# Mutating a nanobody against a DUF2573 protein

The starting design was a 119-residue nanobody (VHH) for which no confident placement on the target was found. The target was a DUF2573 domain-containing protein from Bacillaceae, possibly a single domain of it.

Target sequence: MANEFEEKFDALLKKYTELLLGDWSEEKQAKVEKWVMYTYISKSMPALTKHWNDTYPQAKEEVINLIREIKTLNDQHREAMANKKKQ

Starting nanobody: QVQLVESGGGLVQPGGSLRLSCAASGSIFFIDAMGWYRQAPGEQRESVASMEDLRGPKYADSVKGRFTISRDNAKNTVALQMNSLKPEDTAVYYCHADVITDDGYEEYWGQGTQVTVSS

Predicted complex (target, then binder):
């Protein structure tokens, strides 16, 4: 049974995803979470990330692709918001 | 293997405007942050403005309201619009980027572009 804290924390992550991308899905939220964690680990422990990238090159490519997807969706959302202001 | 190239510096009178541009090229998977630092003769290099990906811009107090940073993630570029320029803004302006490459998280600097504000 999920507790009240877990539900509230998930609400934070859902809202963060919605604000970043303009909409939400479980898949999009999971990608945003991986992006955040991978980027944080890369900044704080770069040798770990380099070793992981070298050890699992297919997994590295999957992470880089999901990051590019998130950046593209964010750019599209920001552009859409800017166009609405012109109305 | 990543290069940052600045452009747009020059000489301008007080109260004038300049627009700096910086383009990142090379083996880039993801830019985490791009921004601008400046260094006047005899001084330490200081942060002017930065844009972290997915986060908003940050500015030094001395340039707030006068400078605006913007980015184009598709072209890996960042620009700095500098309005109401003052003699104390005279410095070499350096582009800076935090980048994810095959080797992980790395930072890069441009060669710098001179901005001179003088009568």
């Amino acid at each position: 049974m999920a507790n009240e804290f877990e539900e509230k924390f998930d609400a934070l992550l859902k809202k963060y995803t919605e604000l970043l991308l303009g909409d939400w899905s479980e898949e999009k939220q999971a990608k945003v979470e991986k992006w955040v964690m991978y980027t944080y680990i890369s900044k704080s422990m770069p040798a770990l990330t380099k070793h992981w990238n070298d050890t699992y090159p297919q997994a590295k490519e999957e992470v880089i692709n999901l990051i590019r997807e998130i950046k593209t969706l964010n750019d599209q959302h920001r552009e859409a918001m800017a166009n609405k202001k012109k109305q | 293997q990543v290069q940052l190239v600045e452009s747009g510096g020059g000489l301008v009178q007080p109260g004038g405007s300049l627009r700096l541009s910086c383009a990142a090229s090379g083996s880039i998977f993801f830019i985490d942050a791009m921004g601008w630092y400046r260094q006047a003769p005899g001084e330490q290099r200081e942060s002017v403005a930065s844009m972290e990906d997915l986060r908003g811009p940050k500015y030094a107090d001395s340039v707030k309201g006068r400078f605006t940073i913007s980015r184009d993630n598709a072209k890996n570029t960042v620009a700095l619009q500098m309005n109401s320029l003052k003699p104390e803004d005279t410095a070499v302006y350096y582009c800076h980027a935090d980048v994810i490459t095959d080797d992980g998280y790395e930072e890069y600097w441009g060669q710098g572009t001179q901005v001179t504000v003088s009568s």

Every structure and binding effect described here was computed, and none was measured. Residues are numbered sequentially along each chain, not by an antibody scheme.

## First positions in the three loops

The first step put phenylalanine in place of Leu54, a CDR2 residue with no assignable contacts as yet. Computed binding went up, and this became the working design. Phe54 packed on the target's Leu20, and its larger hydrophobic surface may have helped to anchor the loop.

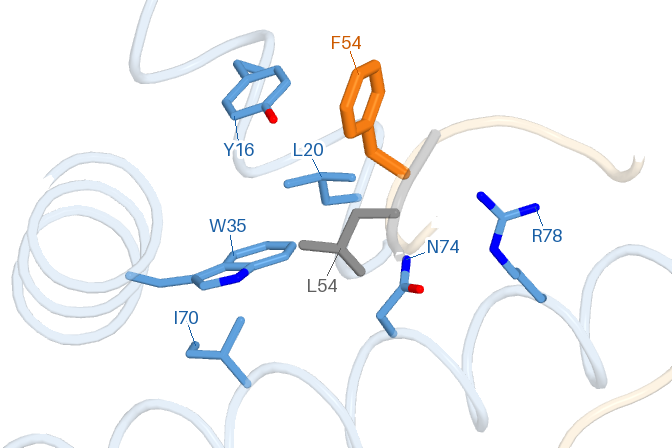
Phenylalanine in place of Leu54 near target Leu20 and Trp35, with the old side chain gray, the new one orange and target residues blue. These views use one predicted model apiece and draw its polar contacts as dashes; the text follows the consensus of the predictions, so the two can differ.

Next came aspartate in place of Phe29 in CDR1, which had packed on target Lys60 and Ile64 and made a backbone hydrogen bond to Arg68. The modelled interface improved, and the mutation was kept. Asp29 retained the Ile64 and Arg68 contacts and formed a salt bridge with Lys60, the likely source of the gain. In CDR2, Asp53 gained a hydrogen bond to target Trp35, and Phe54 exchanged Leu20 for Thr39.

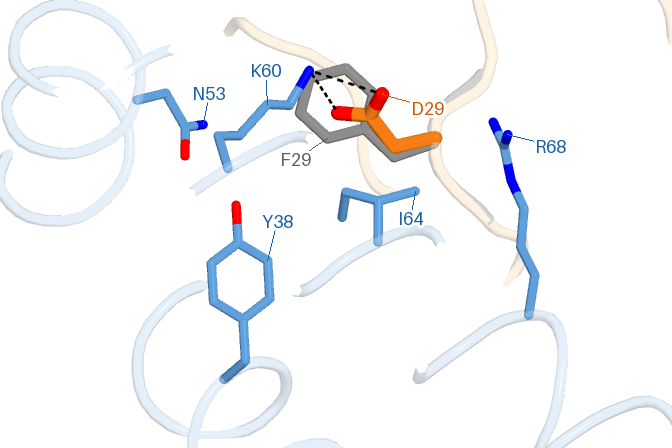
Aspartate in place of Phe29, with target Lys60, Ile64 and Arg68.

Phenylalanine was then tried in place of Glu106, a CDR3 residue with no persistent target contact. This was predicted to be helpful and was carried forward. Phe106 made no lasting contact either. The nanobody's Asp72 no longer lay near the target's like-charged Asp75, but the contacts did not clearly explain the gain.

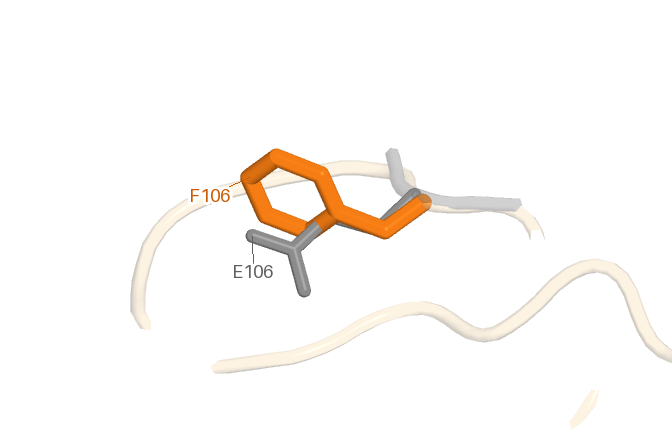
Phenylalanine in place of Glu106, with no target residue close enough to be drawn.

## The loops facing the target's lysines

One step combined alanine in place of Asp29, glycine in place of Asp102 and proline in place of Tyr105. Both aspartates had formed salt bridges with target Lys60. Asp102, in CDR3, also made a backbone hydrogen bond to target Asn53 and lay near target Asp54, while Tyr105 packed on Lys43. Computed binding fell steeply, and no reliable pose remained. Removing both partners of Lys60 was a plausible cause, although proline may also have distorted the loop.

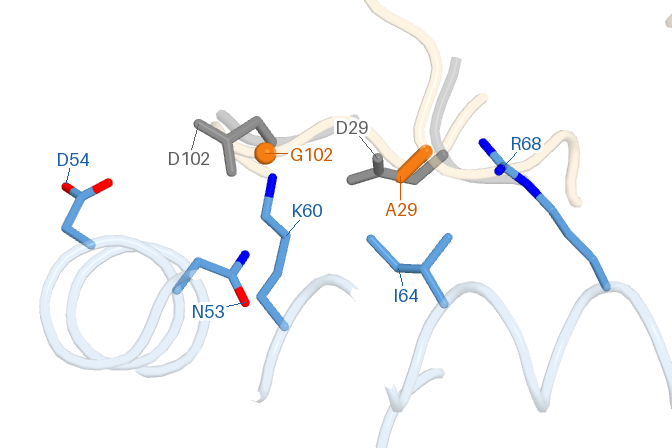
Glycine in place of Asp102 and alanine in place of Asp29, with target Asn53, Lys60 and Ile64.

The following step put leucine in place of Phe54, lysine in place of Asp102 and glutamine in place of Asp103. Phe54 by now rested on target Trp35 and Val36, and the two aspartates paired with Lys60 and Lys50, respectively. The modelled interface deteriorated severely, leaving the nanobody without a credible placement. Lys102 could have repelled Lys60, but this could not be separated from the loss of the ring or of the Lys50 bridge.

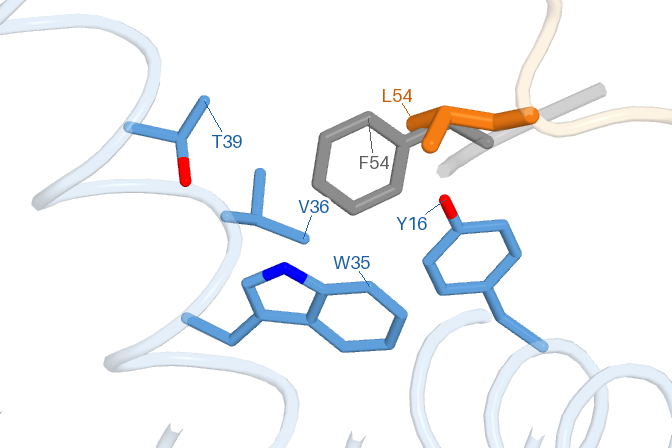
Leucine in place of Phe54, overlaid on the earlier pose, with target Trp35 and Val36.

Glycine in place of Asp29, the CDR1 partner of target Lys60 and Ile64, was tested alone. It was predicted to be very harmful, and the pose became uncertain. Glycine offered neither charge nor side-chain packing, and may also have loosened the loop.

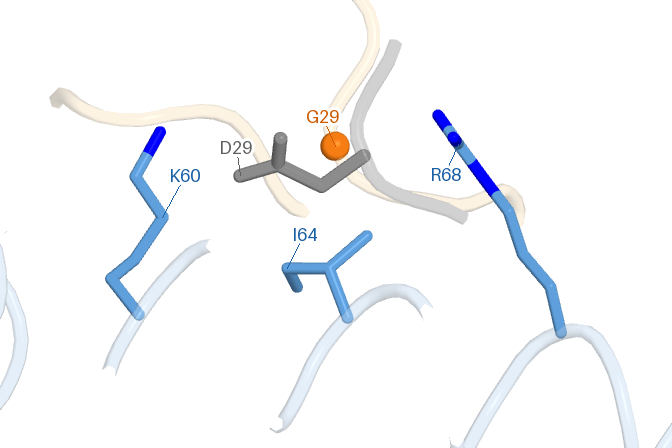
Glycine in place of Asp29, with target Lys60, Ile64 and Arg68.

Leucine was next introduced in place of Asp29, Phe30 and Asp53 together. Besides the Lys60 bridge of Asp29, this involved the packing of Phe30 on target Tyr38, Ile64, Ile67 and Lys71, and the contacts of Asp53, which packed on Trp35 and paired with Lys71. Computed binding dropped sharply, with no dependable pose. Three leucines apparently could not substitute for two charges and an aromatic ring.

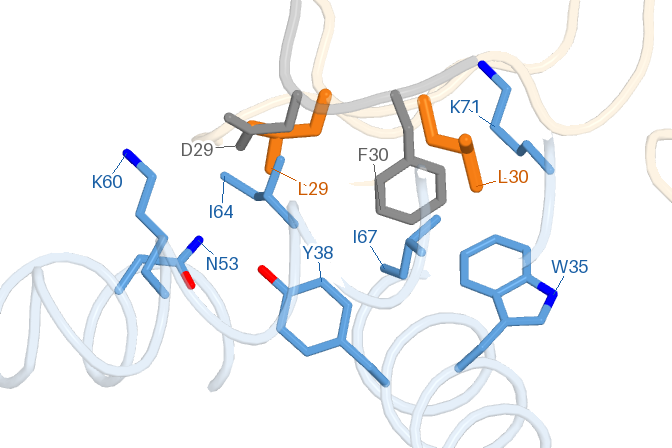
Leucine in place of Phe30 and Asp29, with target Tyr38, Lys60, Ile64, Ile67 and Lys71.

A reversion put phenylalanine in place of Asp29, which still bridged to target Lys60. It was predicted to diminish binding greatly. Phe29 packed on Lys60 and Ile64 and kept the backbone bond to Arg68, but the salt bridge was gone, as was the bond from Asp102 to target Asn53. Together with the glycine result, this suggested that the position needed charge more than bulk.

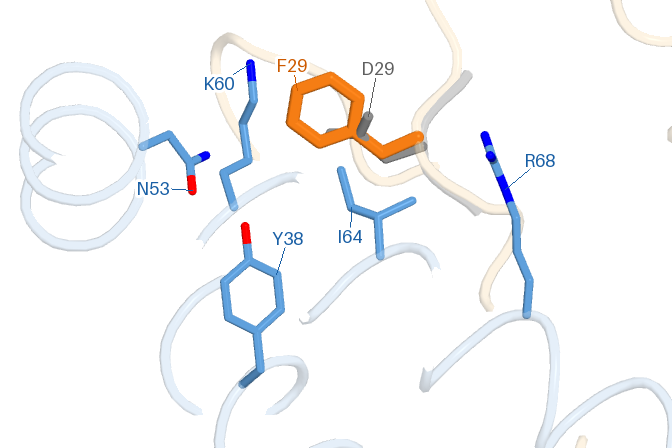
Phenylalanine in place of Asp29, with target Asn53, Lys60, Ile64 and Arg68.

## The surface around target Trp35 and Thr39

Another step placed leucine in place of Asp32, isoleucine in place of Phe54 and tryptophan in place of Pro57. Asp32, in CDR1, had paired with target Lys43, Phe54 had lain on Trp35 and Val36, and Pro57 had only grazed Arg78. The modelled interface deteriorated badly, and no trustworthy pose was found. Loss of the Phe54 ring was one possible reason, and a bulky residue replacing the conformationally restrictive proline was another.

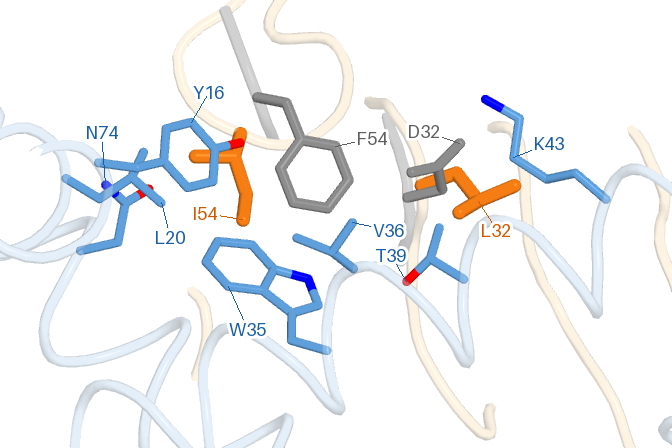
Isoleucine in place of Phe54 and leucine in place of Asp32, overlaid on the earlier pose, with target Trp35, Val36 and Lys43.

Leucine in place of Asp53, which touched target Trp35 and paired with Lys71, was then examined by itself. Computed binding went down, and the working design was retained. Leu53 packed on both residues, and Phe106 reached target Pro46. Hydrophobic packing seemed a poor exchange for a polar partner beside Lys71.

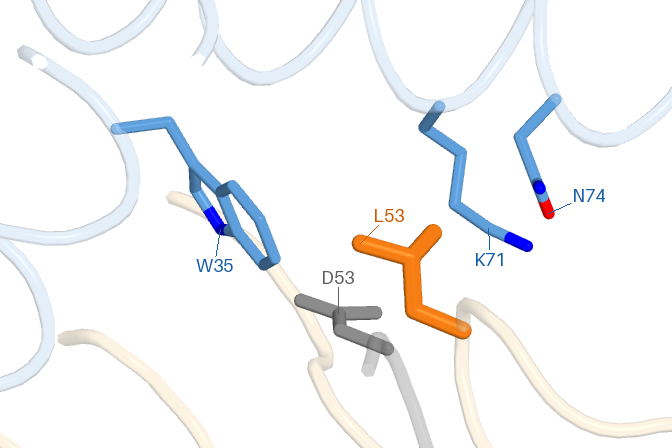
Leucine in place of Asp53, with target Trp35, Lys71 and Asn74.

Valine in place of Asp32 altered the residue that bridged to target Lys43. It was predicted to boost binding and joined the working design. Val32 packed on target Thr39, and the nanobody's Met51 met Arg78. Asp102 lost its bond to target Asn53 but also moved away from the like charge of target Asp54. A compact nonpolar group may have suited this spot better than a carboxylate, which is costly to strip of water.

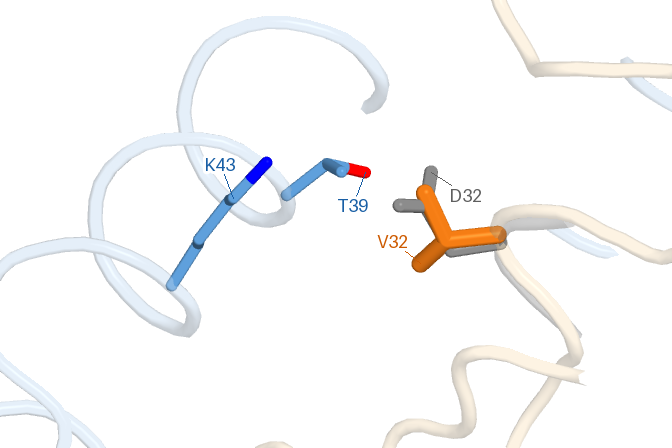
Valine in place of Asp32, with target Thr39 and Lys43.

## CDR3 and the neighbouring loops

Leucine was tried in place of Ile100, which packed on target Thr39 and Ser42. Computed binding stayed about level, and the mutation was not adopted at this step. The pose shifted, with Leu100 lying on target Tyr38 and Phe54 reaching Leu20 and Lys71. Phe30 traded Tyr38 and Ile64 for Arg68, to which the nanobody's Ile28 lost a backbone bond. These gains and losses apparently cancelled.

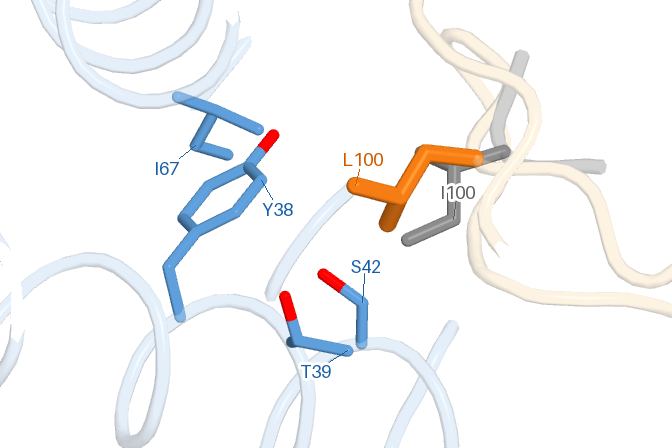
Leucine in place of Ile100, with target Tyr38, Thr39 and Ser42.

The next step spanned all three loops, with glutamate in place of Ile31, aspartate in place of Glu52 and tryptophan in place of Gly104. Ile31 had made a backbone hydrogen bond to target Lys71, Glu52 had brushed Arg78, and Gly104 had no regular partner. The combination was predicted to be strongly harmful and could not be placed with confidence. Tryptophan may have crowded CDR3, or the new charge may have disturbed CDR1.

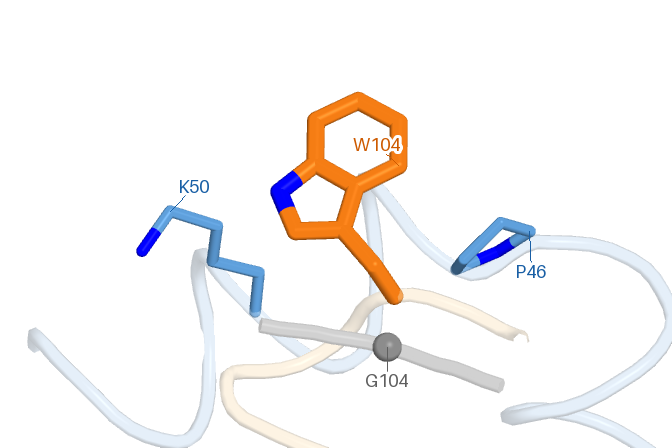
Tryptophan in place of Gly104, overlaid on the earlier pose, with target Pro46 and Lys50.

Leucine in place of Ile100 was then combined with phenylalanine in place of Arg55 and asparagine in place of Tyr105. Ile100 had packed on target Thr39 and Ser42 and Tyr105 on Lys43, while Arg55, in CDR2, had made a backbone bond to Arg78. The modelled interface improved, and all three were kept. The pose shifted again, bringing Leu100 onto target Tyr38, Phe55 onto Leu20, and Phe54 onto Leu20, Ile70 and Lys71. Asn105 packed on Ser42 and Lys43 and formed a backbone-to-backbone hydrogen bond with Ser42. Phe30 left Tyr38 and Ile64, and Ile28 lost its Arg68 bond. Since Leu100 alone had been neutral, the gain probably required one or both of the other mutations.

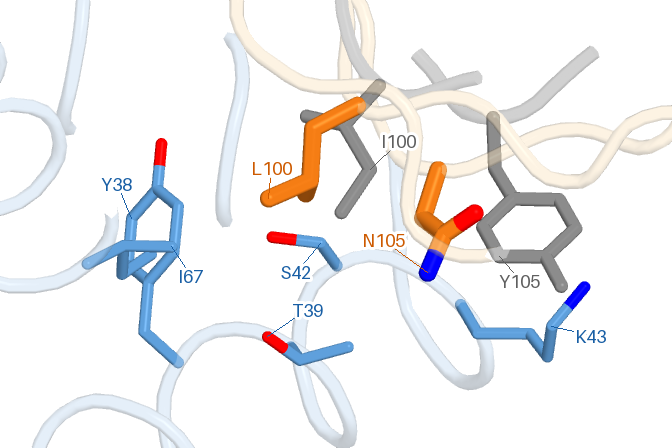
Leucine in place of Ile100 and asparagine in place of Tyr105, with target Tyr38, Ser42 and Lys43.

Serine in place of Asp53, serine in place of Thr101 and alanine in place of Gly104 followed. The old residues had only marginal contacts, respectively with target Lys71, with target Asn53, and with Ser42 and Pro46. Computed binding rose, giving a new working design. Ser53 packed on Lys71 and made a backbone bond to it, Ala104 packed on Lys50, and Ser101 remained peripheral. Val32 and Phe106 settled on Thr39. Asp102 gained a backbone bond to Lys50 while leaving target Asn53 and Asp54, and the nanobody's Asp98 lost a salt bridge with Lys43. Small side chains may have allowed a closer fit, although no single mutation could be credited.

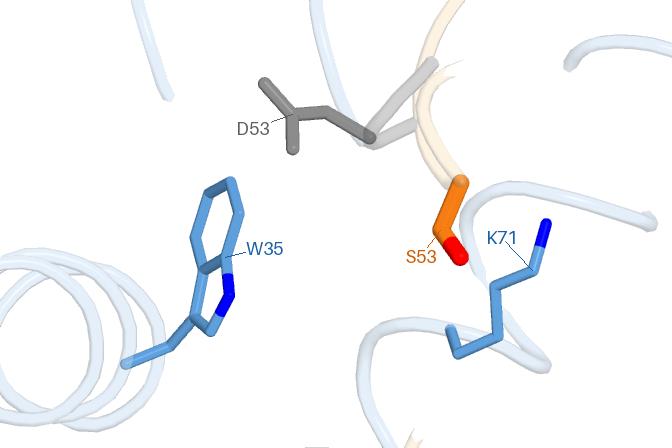
Serine in place of Asp53, with target Trp35 and Lys71.

Methionine was tested in place of Asn105, which at this stage only skimmed target Pro46. Computed binding went down heavily, and the pose was no longer defined. So slight a contact did not explain the loss; asparagine may have supported the shape of the loop.

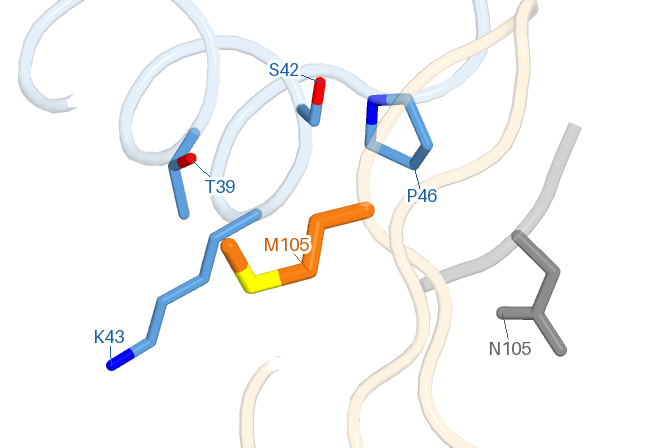
Methionine in place of Asn105, overlaid on the earlier pose, with target Ser42, Lys43 and Pro46.

A further step put glutamate in place of Ile28, arginine in place of Ser53 and phenylalanine in place of Leu100. Ile28 had lightly touched target Arg68, Ser53 had bonded to Lys71, and Leu100 had packed on Tyr38. These mutations were predicted to diminish binding drastically, and no convincing pose survived. Arginine beside Lys71 and an oversized ring beside Tyr38 were both possible causes.

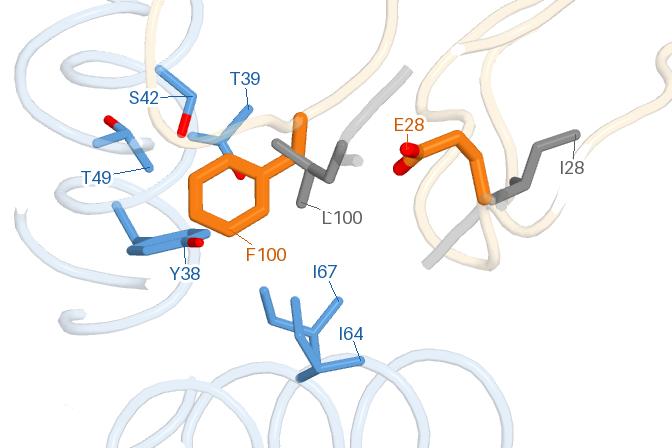
Phenylalanine in place of Leu100 and glutamate in place of Ile28, overlaid on the earlier pose, with target Tyr38, Thr39 and Ile64.

## The interface as a whole

The best design was the one that acquired Ser53, Ser101 and Ala104, having inherited Asp29, Val32, Phe54, Phe55, Leu100, Asn105 and Phe106. Its predicted binding was far better than that of the starting nanobody, and its interface was modelled with confidence.

Final nanobody: QVQLVESGGGLVQPGGSLRLSCAASGSIDFIVAMGWYRQAPGEQRESVASMESFFGPKYADSVKGRFTISRDNAKNTVALQMNSLKPEDTAVYYCHADVLSDDANFEYWGQGTQVTVSS

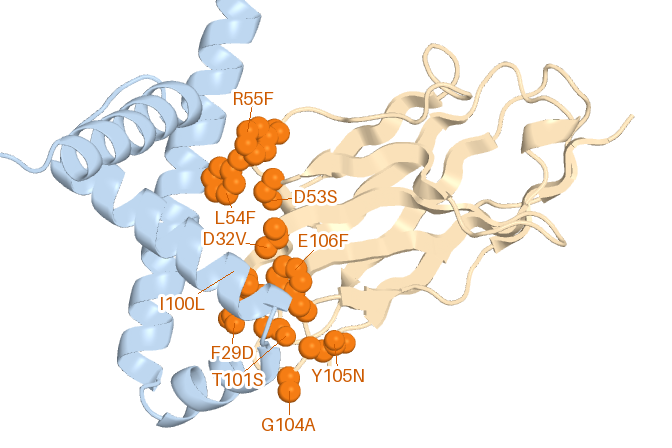
The whole final complex, with the target pale blue, the nanobody pale orange and side chains that differ from the start as orange spheres.

On this helical target, the predictions favored acidic residues opposite Lys60, supplied by Asp29 and Asp102, with the clearest evidence for Asp29. They also favored aromatic packing. Phe54 lay against target Leu20, Trp35, Ile70, Lys71 and Asn74, with Phe55 also on Leu20. Phe30 covered target Ile67 and Lys71, and Phe106 lay on Thr39, Ser42 and Lys43.

Aliphatic residues filled in between, with Val32 on target Thr39 and Leu100 on Tyr38. Small residues appeared to suit two other target lysines, with Ser53 beside Lys71 and Ala104 beside Lys50. Backbone hydrogen bonds from nanobody positions 29, 53, 54, 55 and 102 completed the interface.

Among single mutations, the predictions disfavored glycine or phenylalanine at nanobody position 29, leucine at 53 and methionine at 105. Removing the Phe30 or Phe54 ring, losing the charge at 102, and placing large side chains at 100 or 104 were also suspect, but were tested only in combinations. Salt bridges were not uniformly worth keeping: computed binding rose when the one from position 32 to target Lys43 gave way to nonpolar packing.